# Shaping a minibinder against a Rhodocytophaga response regulator

A valine stands in a loop between a proline and an isoleucine, offering a hydrophobic foothold beside a glutamate-bearing helix. It belongs to our target, a response regulator from Rhodocytophaga, possibly just one domain of the protein.

Target sequence: MERIRQLLIIDDDLASRRLMVEAAKELFVHTKIITYPNALDALSYITTYCIPTLDNPHVFCPELILLDVNLPVIDGYEFLSELHSIEGLQHNNTSILLVSSLPYEKEKRKVALFPVLGYLEKPVTLENLRFALKNILPE

Starting minibinder, 75 residues: MRDAAFFASVDRFVERIVRLLQRKARAYRPDDPIPPLVTYRLQFPASRRLQLVVTIDVDFRRKRVDVRRRLEPIN

A model of the two together, with the target as the first chain:
Amino acid sequence: MERIRQLLIIDDDLASRRLMVEAAKELFVHTKIITYPNALDALSYITTYCIPTLDNPHVFCPELILLDVNLPVIDGYEFLSELHSIEGLQHNNTSILLVSSLPYEKEKRKVALFPVLGYLEKPVTLENLRFALKNILPE
Amino acid sequence: MRDAAFFASVDRFVERIVRLLQRKARAYRPDDPIPPLVTYRLQFPASRRLQLVVTIDVDFRRKRVDVRRRLEPIN
């Protein structure tokens, strides 16, 4: 994955969301960064723009999602379950990086249910984001 | 204008989300760190000028989920 054209950040906490946007801007110079404060708004975006139809066969979808596990009402794991259930979605080209204030050891059984790039403990910084994404970053 | 297949896929997605929210409402406890009443406004562009707006009201205390659908102009 040489280039990310669209990056989606999903986190209900404004401060955490701002940190992730700032770090992502340092790593991805020509990337459209889109943020949502909850899972349902993000799923609505994806269902709208990421399902090719006869009238719109060329879709522009996130290649990377930074996903907070601890979202209110519908959490990050439920987001992933619903994402994988959307009919006609071209999601096999989308990479997921989970973000959480909880230690990985507490969450590893749930994490194992989904194909994700990794699990990053908050707070998100340029340094830990760069390290978590080292396999997809050009350098 | 999006076609009938698009609106059918939106309906199936909304039905899945409503079922998930109903499960969340049944499991709700008063000390949960979420508001007892939440409204979601989902927007699905249907054409250049119109969007389908799906409004989902969740009353966690009464364990109710209500859905409304409207076509609205895009602003």

All structures and binding effects here are computed rather than measured, and may be mistaken.

Each step mutates the reference, meaning the best design so far. Target residues are always identified as such; all others are the binder's.

## The first helix and first strand

Step 1 puts histidine in place of Phe6, serine in place of Arg16 and valine in place of Pro45. In the helix, Phe6 has no lasting contact, while Arg16 salt-bridges target Glu82 and hydrogen-bonds to target Ser85. In the strand, Pro45 rests on target Thr48. Would these mutations disrupt binding?

Prediction: No, binding looks undisturbed, and the reference stays. Ser16 hydrogen-bonds to target Glu82, perhaps offsetting the lost bridge. His6 and Val45 only graze the target.

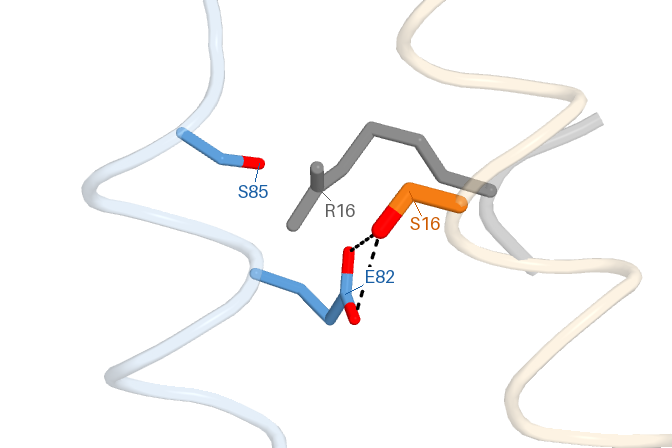
Serine in place of Arg16 near target Glu82 and Ser85, with the old side chain gray, the new one orange and target residues blue. Only one of the repeated predictions is pictured each time, with dashes for its possible hydrogen bonds; the discussion ignores those that don't recur across predictions.

Step 2 tries leucine in place of Pro45, the neighbor of target Thr48. Is binding increased, decreased or unchanged?

Prediction: Essentially unchanged, so proline remains. Leu45 merely brushes target Thr48, suggesting that extra hydrocarbon finds little to hold here.

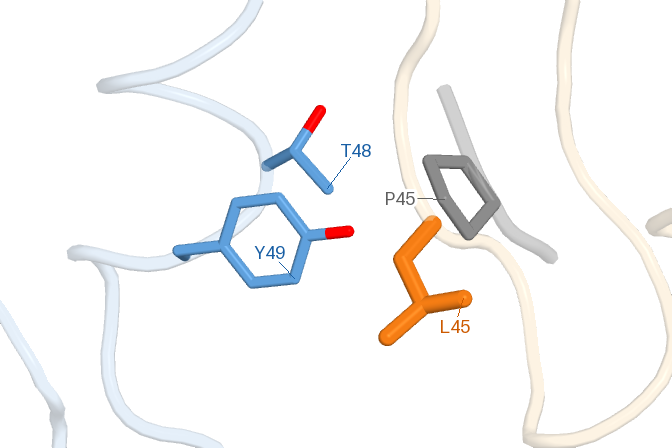
Leucine in place of Pro45, near target Thr48 and Tyr49.

Step 3 puts serine in place of Lys24, a helix residue that salt-bridges target Glu78, lies against target Val73 and hydrogen-bonds to its backbone. Is this variant a stronger binder?

Prediction: No, it binds about as well and is not kept. Ser24 still touches target Val73. Lysine's polar bonds may be dispensable because water competes for them.

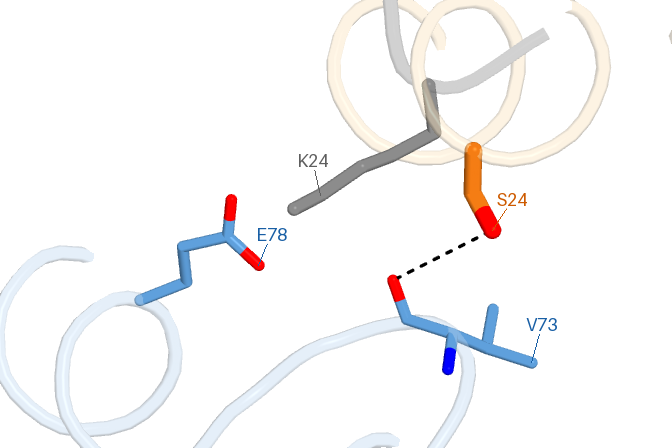
Serine in place of Lys24, near target Val73 and Glu78.

Step 4 combines aspartate in place of Leu21, which reaches from the helix to target Ile74, with lysine in place of Arg41, a strand residue without a stable contact. How does its affinity compare with the reference's?

Prediction: It falls far short, and no reliable bound arrangement emerges. Burying a charge against isoleucine is the likely cost, although neither mutation is tested alone.

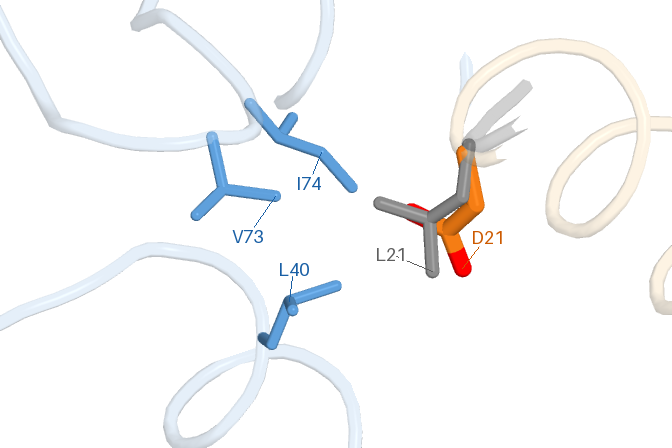
Aspartate in place of Leu21, near target Leu40, Val73 and Ile74.

Step 5 puts methionine in place of Leu20 and histidine in place of Leu42. From the helix, Leu20 touches target Ile74 and Glu78; from the strand, Leu42 touches target Leu40 and Ser44. Would swapping to this variant improve our design?

Prediction: No, a setback. Met20 additionally reaches target Glu82 and His42 hydrogen-bonds to target Ser44, but Gln43 loses its backbone bond to that serine. A polar ring may suit this partly hydrophobic spot poorly, though either mutation could be responsible.

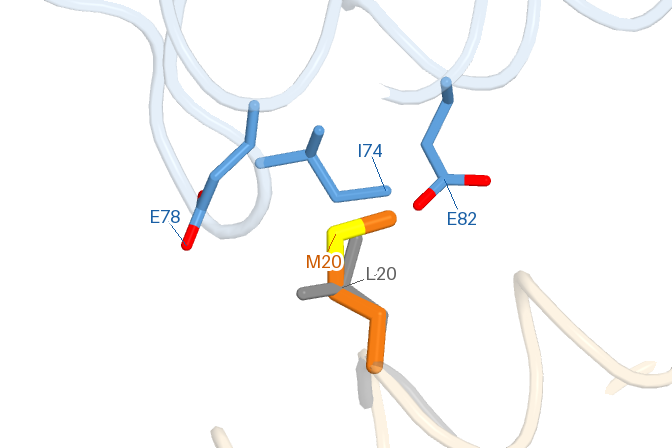
Methionine in place of Leu20, near target Ile74, Glu78 and Glu82.

Step 6 tries valine in place of Leu42, over target Leu40 and Ser44. Would this disrupt binding?

Prediction: No, binding looks undisturbed, and leucine stays. Val42 keeps both contacts, so a smaller aliphatic side chain seems sufficient.

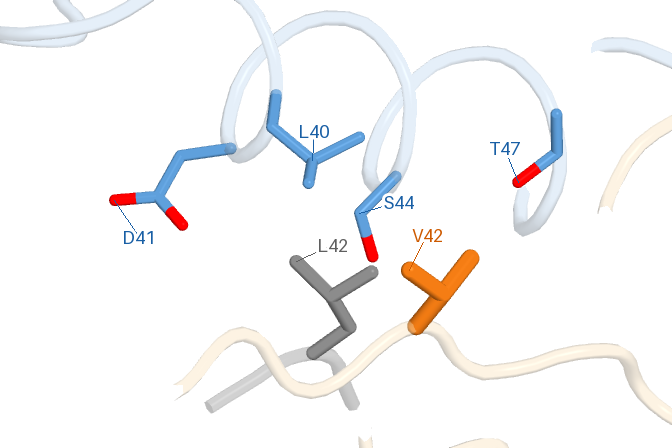
Valine in place of Leu42, near target Leu40, Asp41, Ser44 and Thr47.

Step 7 brings alanine in place of Arg2, lysine in place of Arg16 and arginine in place of Leu21. Arg2, in a loop, skims target Thr48 and Thr53; Arg16 engages target Glu82 and Ser85; Leu21 meets target Ile74. How would you classify the effect on binding?

Prediction: Greatly decreased, with no dependable placement on the target. Both charges tried at position 21 accompany large losses, which suggests a need for hydrophobicity, although other mutations come along each time.

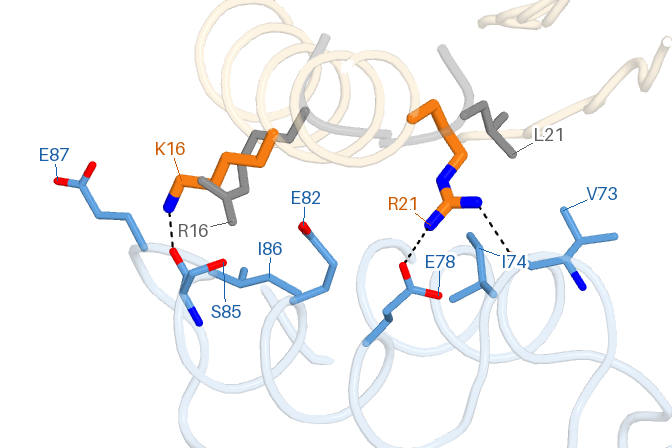
Lysine in place of Arg16 and arginine in place of Leu21, with target residues including Ile74, Glu78 and Glu82.

## The end of the first strand

Step 8 puts proline in place of Gln43, whose backbone hydrogen-bonds to target Ser44, and lysine in place of Pro45, which rests on target Thr48. Is this variant a stronger binder?

Prediction: Yes, stronger, and it becomes the reference. Pro43 keeps the backbone bond, Lys45 lies against target Tyr49, and Phe6 gains contact with target Thr48. Proline may stiffen the strand while lysine's long chain covers the aromatic ring, but this step cannot separate their contributions.

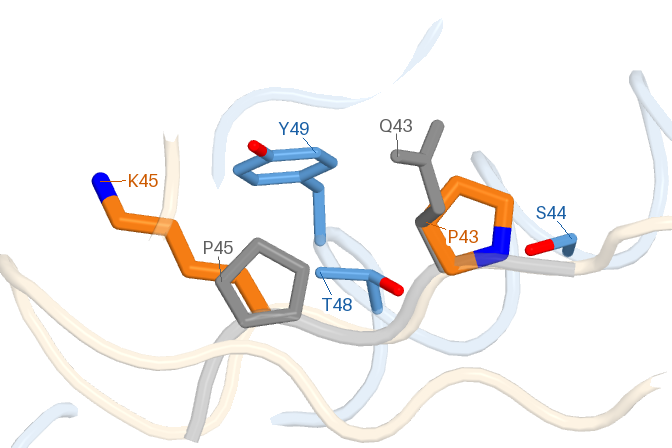
Proline in place of Gln43 and lysine in place of Pro45, near target Ser44, Thr48 and Tyr49.

Step 9 tries phenylalanine in place of Leu42, asparagine in place of Phe44 and valine in place of Phe60. Leu42 touches target Leu40 and Ser44, Phe44 covers target Ser44 and Thr47, and the loop residue Phe60 meets target Val73. How does its affinity compare?

Prediction: It falls short of the reference. The binder shifts, Phe42 meets target Thr47, and neither Asn44 nor Val60 holds a contact. Losing aromatic packing at those two positions plausibly contributes.

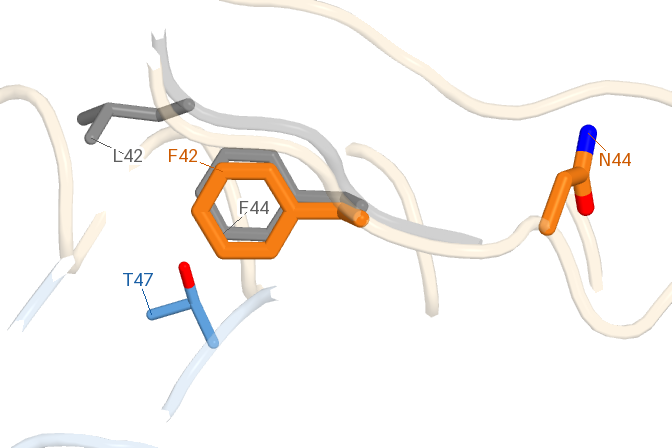
Phenylalanine in place of Leu42 and asparagine in place of Phe44 near target Thr47, with the old binder overlaid on the new pose.

## The helix's contact face

Step 10 puts arginine in place of Leu20, which sits against target Ile74 and Glu78. Would adopting this variant improve our design?

Prediction: Yes, an improvement, and Arg20 joins the reference. It keeps both contacts and forms salt bridges with target Glu78 and Glu82. Its hydrocarbon stem probably does leucine's job while its positive tip complements the acidic helix.

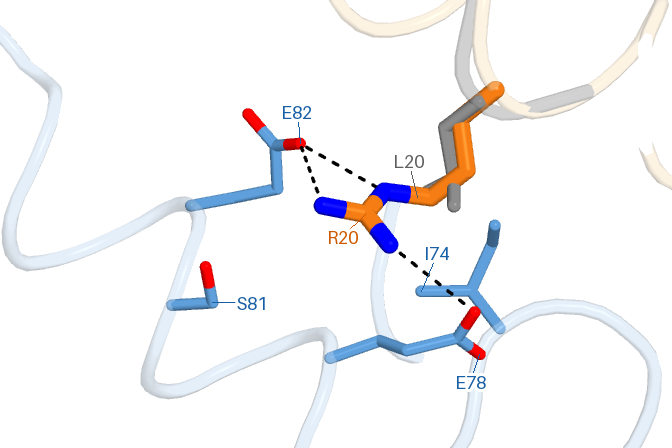
Arginine in place of Leu20, near target Ile74, Glu78, Ser81 and Glu82.

Step 11 tries tyrosine in place of Phe13, a helix residue nestled against target Leu43. Would this disrupt binding?

Prediction: Yes, severely. Tyr13 still touches target Leu43, while Tyr40 loses target Asn38 and Lys45 loses target Tyr49. The local contacts do not explain so large a drop; the added hydroxyl may be buried without a partner.

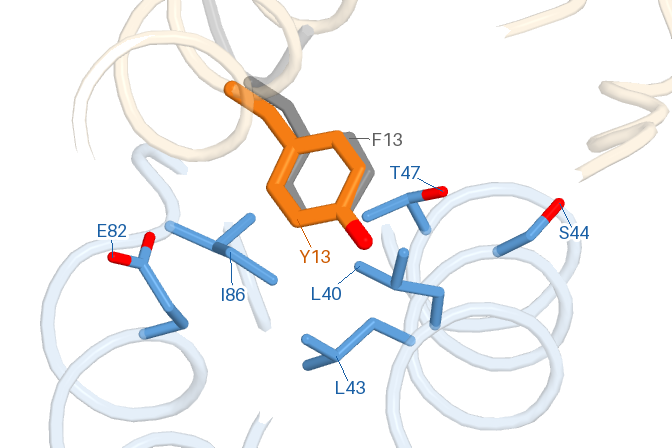
Tyrosine in place of Phe13, with target residues including Leu40, Leu43, Thr47 and Ile86.

## Across the target's two contact helices

Step 12 combines phenylalanine in place of Leu42, glutamate in place of Pro43 and tyrosine in place of Lys45. Leu42 touches target Leu40 and Ser44, Pro43 makes backbone hydrogen bonds to target Ser44 and Thr48, and Lys45 meets target Tyr49. Is binding increased, decreased or unchanged?

Prediction: Decreased. Phe42 reaches target Leu43 as Phe13 loses it, hinting that the rings compete. Glu43 keeps only the bond to target Thr48, and Tyr45 makes just glancing contact. Any of these could contribute.

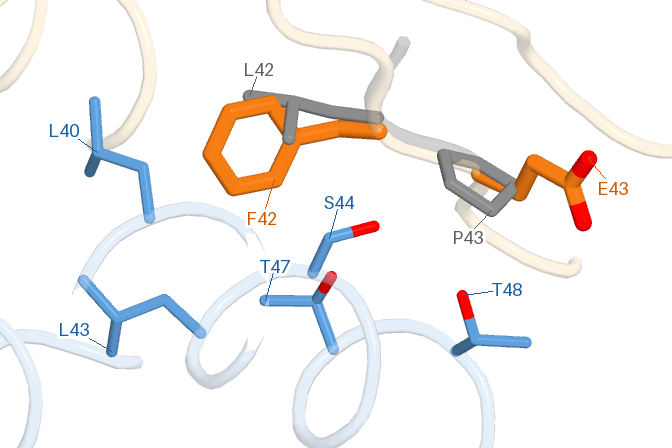
Phenylalanine in place of Leu42 and glutamate in place of Pro43 near target Leu40, Leu43, Ser44 and Thr48, with the old binder overlaid on the new pose.

Step 13 puts serine in place of Arg16, the partner of target Glu82 and Ser85, and leucine in place of Phe60, which touches target Val73. Is this variant a stronger binder?

Prediction: No, it is weaker. Ser16 hydrogen-bonds to target Glu82, and Leu60 has no lasting contact. Serine's tolerance in step 1 points toward the lost ring, but the surrounding design now differs.

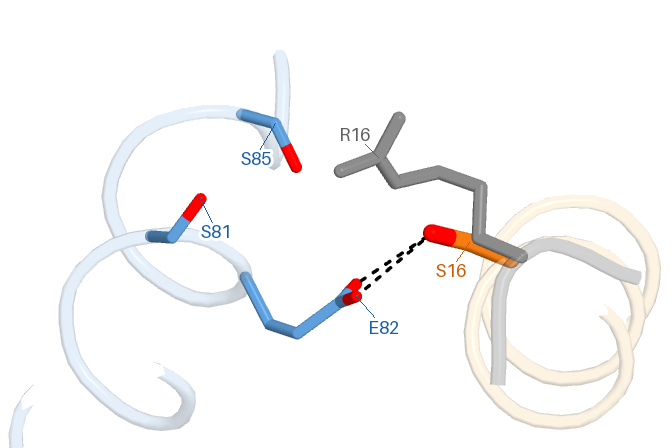
Serine in place of Arg16, near target Ser81, Glu82 and Ser85.

Step 14 pairs asparagine in place of Arg16 with histidine in place of Phe44. Arg16 bonds to target Glu82 and Ser85, and Phe44 covers target Ser44 and Thr47. Where does its affinity stand against the reference's?

Prediction: It falls far short. Asn16 hardly reaches arginine's partners, His44 hydrogen-bonds to target Thr47 and Thr48, and Lys45 leaves target Tyr49. The new bonds apparently cannot repay the combined loss of packing and a salt bridge.

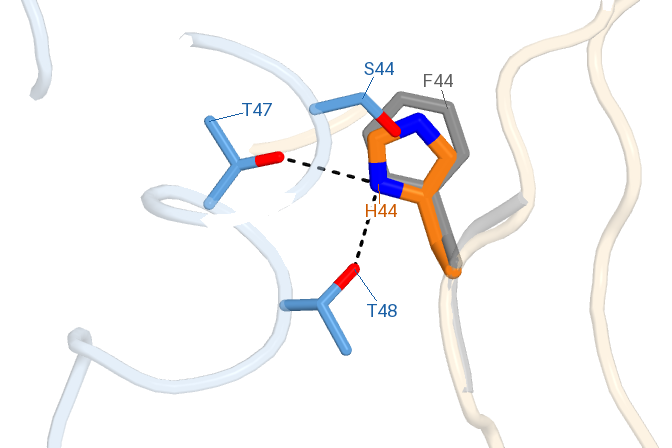
Histidine in place of Phe44, near target Ser44, Thr47 and Thr48.

Step 15 puts proline in place of Lys45, which lies against target Tyr49. Would this swap improve our design?

Prediction: No, a large setback. Pro45 touches target Thr48 instead. This single mutation supports the value of lysine, probably through a tyrosine contact that valine and leucine also miss. Proline may additionally be too restrictive now that Pro43 is nearby.

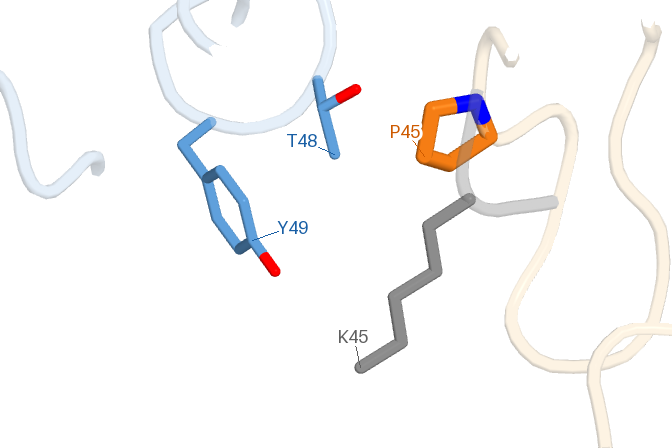
Proline in place of Lys45, near target Thr48 and Tyr49.

## Behind and beside the interface

Step 16 brings glutamate in place of Gln22 in the helix, isoleucine in place of Val58 in the second strand and glutamine in place of the terminal Asn75. None of the old residues holds a target contact. Would these mutations disrupt binding?

Prediction: No, they enhance it, and all three enter the reference. The new residues also lack steady contacts, while Tyr40 takes over from Phe60 at target Val73. The contacts do not clearly explain the gain; altered packing within the binder is one possibility.

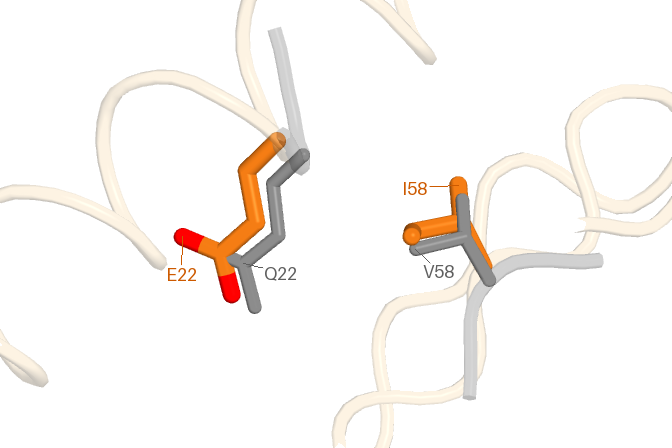
Glutamate in place of Gln22 and isoleucine in place of Val58, with no target residue near enough to draw.

Step 17 tries glutamate in place of Ala5 in the helix, leucine in place of Ile56 in the second strand and alanine in place of Arg61 in a loop. None of these positions has a stable target contact in the reference. How would you classify the effect on binding?

Prediction: Decreased. Leu56 grazes target Leu40, and the other two make no lasting contact. The interface offers no clear explanation.

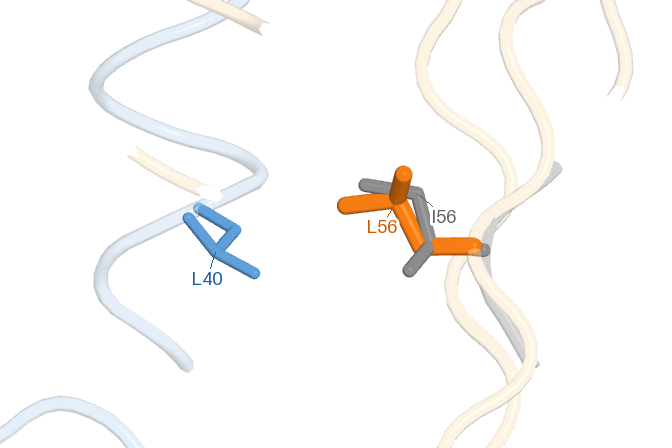
Leucine in place of Ile56, near target Leu40.

Step 18 puts serine in place of Ala5, which sits early in the helix without a target partner. Is this variant a stronger binder?

Prediction: No, it binds about as well, and alanine stays. Ser5 only brushes target Thr53, probably too lightly to matter.

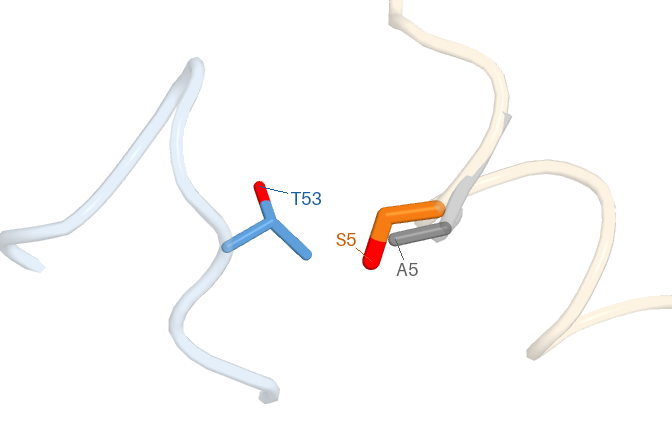
Serine in place of Ala5, near target Thr53.

## The whole interface

The best design comes from step 16. It carries Arg20, Glu22, Pro43, Lys45, Ile58 and Gln75, has a confidently modelled interface and is predicted to be far better than the start.

Final sequence: MRDAAFFASVDRFVERIVRRLERKARAYRPDDPIPPLVTYRLPFKASRRLQLVVTIDIDFRRKRVDVRRRLEPIQ

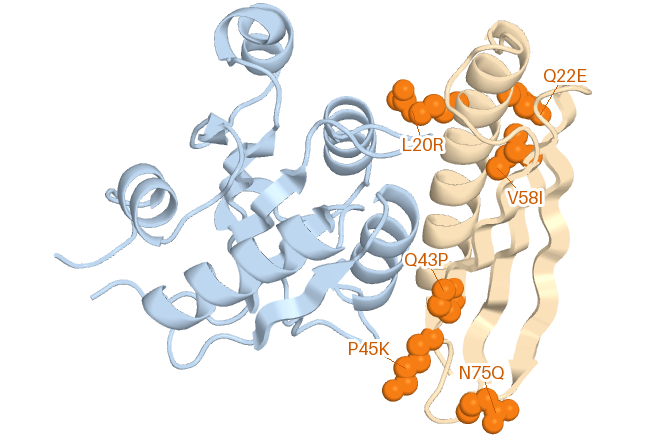
The final complex, with the target pale blue, the binder pale orange and side chains that differ from the start as orange spheres.

Along the binder's helix, the predictions favor positive charge facing the target's glutamates, especially Arg20, which bridges target Glu78 and Glu82 while covering target Ile74. Arg16 and Lys24 add salt bridges, though the starting design tolerates serine at either position. Hydrophobic residues flank Arg20, with Phe13 against target Leu43 and Leu21 against target Ile74.

Along the strand, they favor leucine or valine at 42 against target Leu40, a backbone bond from Pro43 to target Ser44, phenylalanine at 44 over target Thr47, and lysine at 45 against target Tyr49. An aromatic residue on target Val73 also appears useful.

The clearest things to avoid are tyrosine at 13 and a return to proline at 45 alongside Pro43. Combined mutations argue more tentatively against charge at 21, rings at 42, polar side chains at 44 and smaller ones at 60.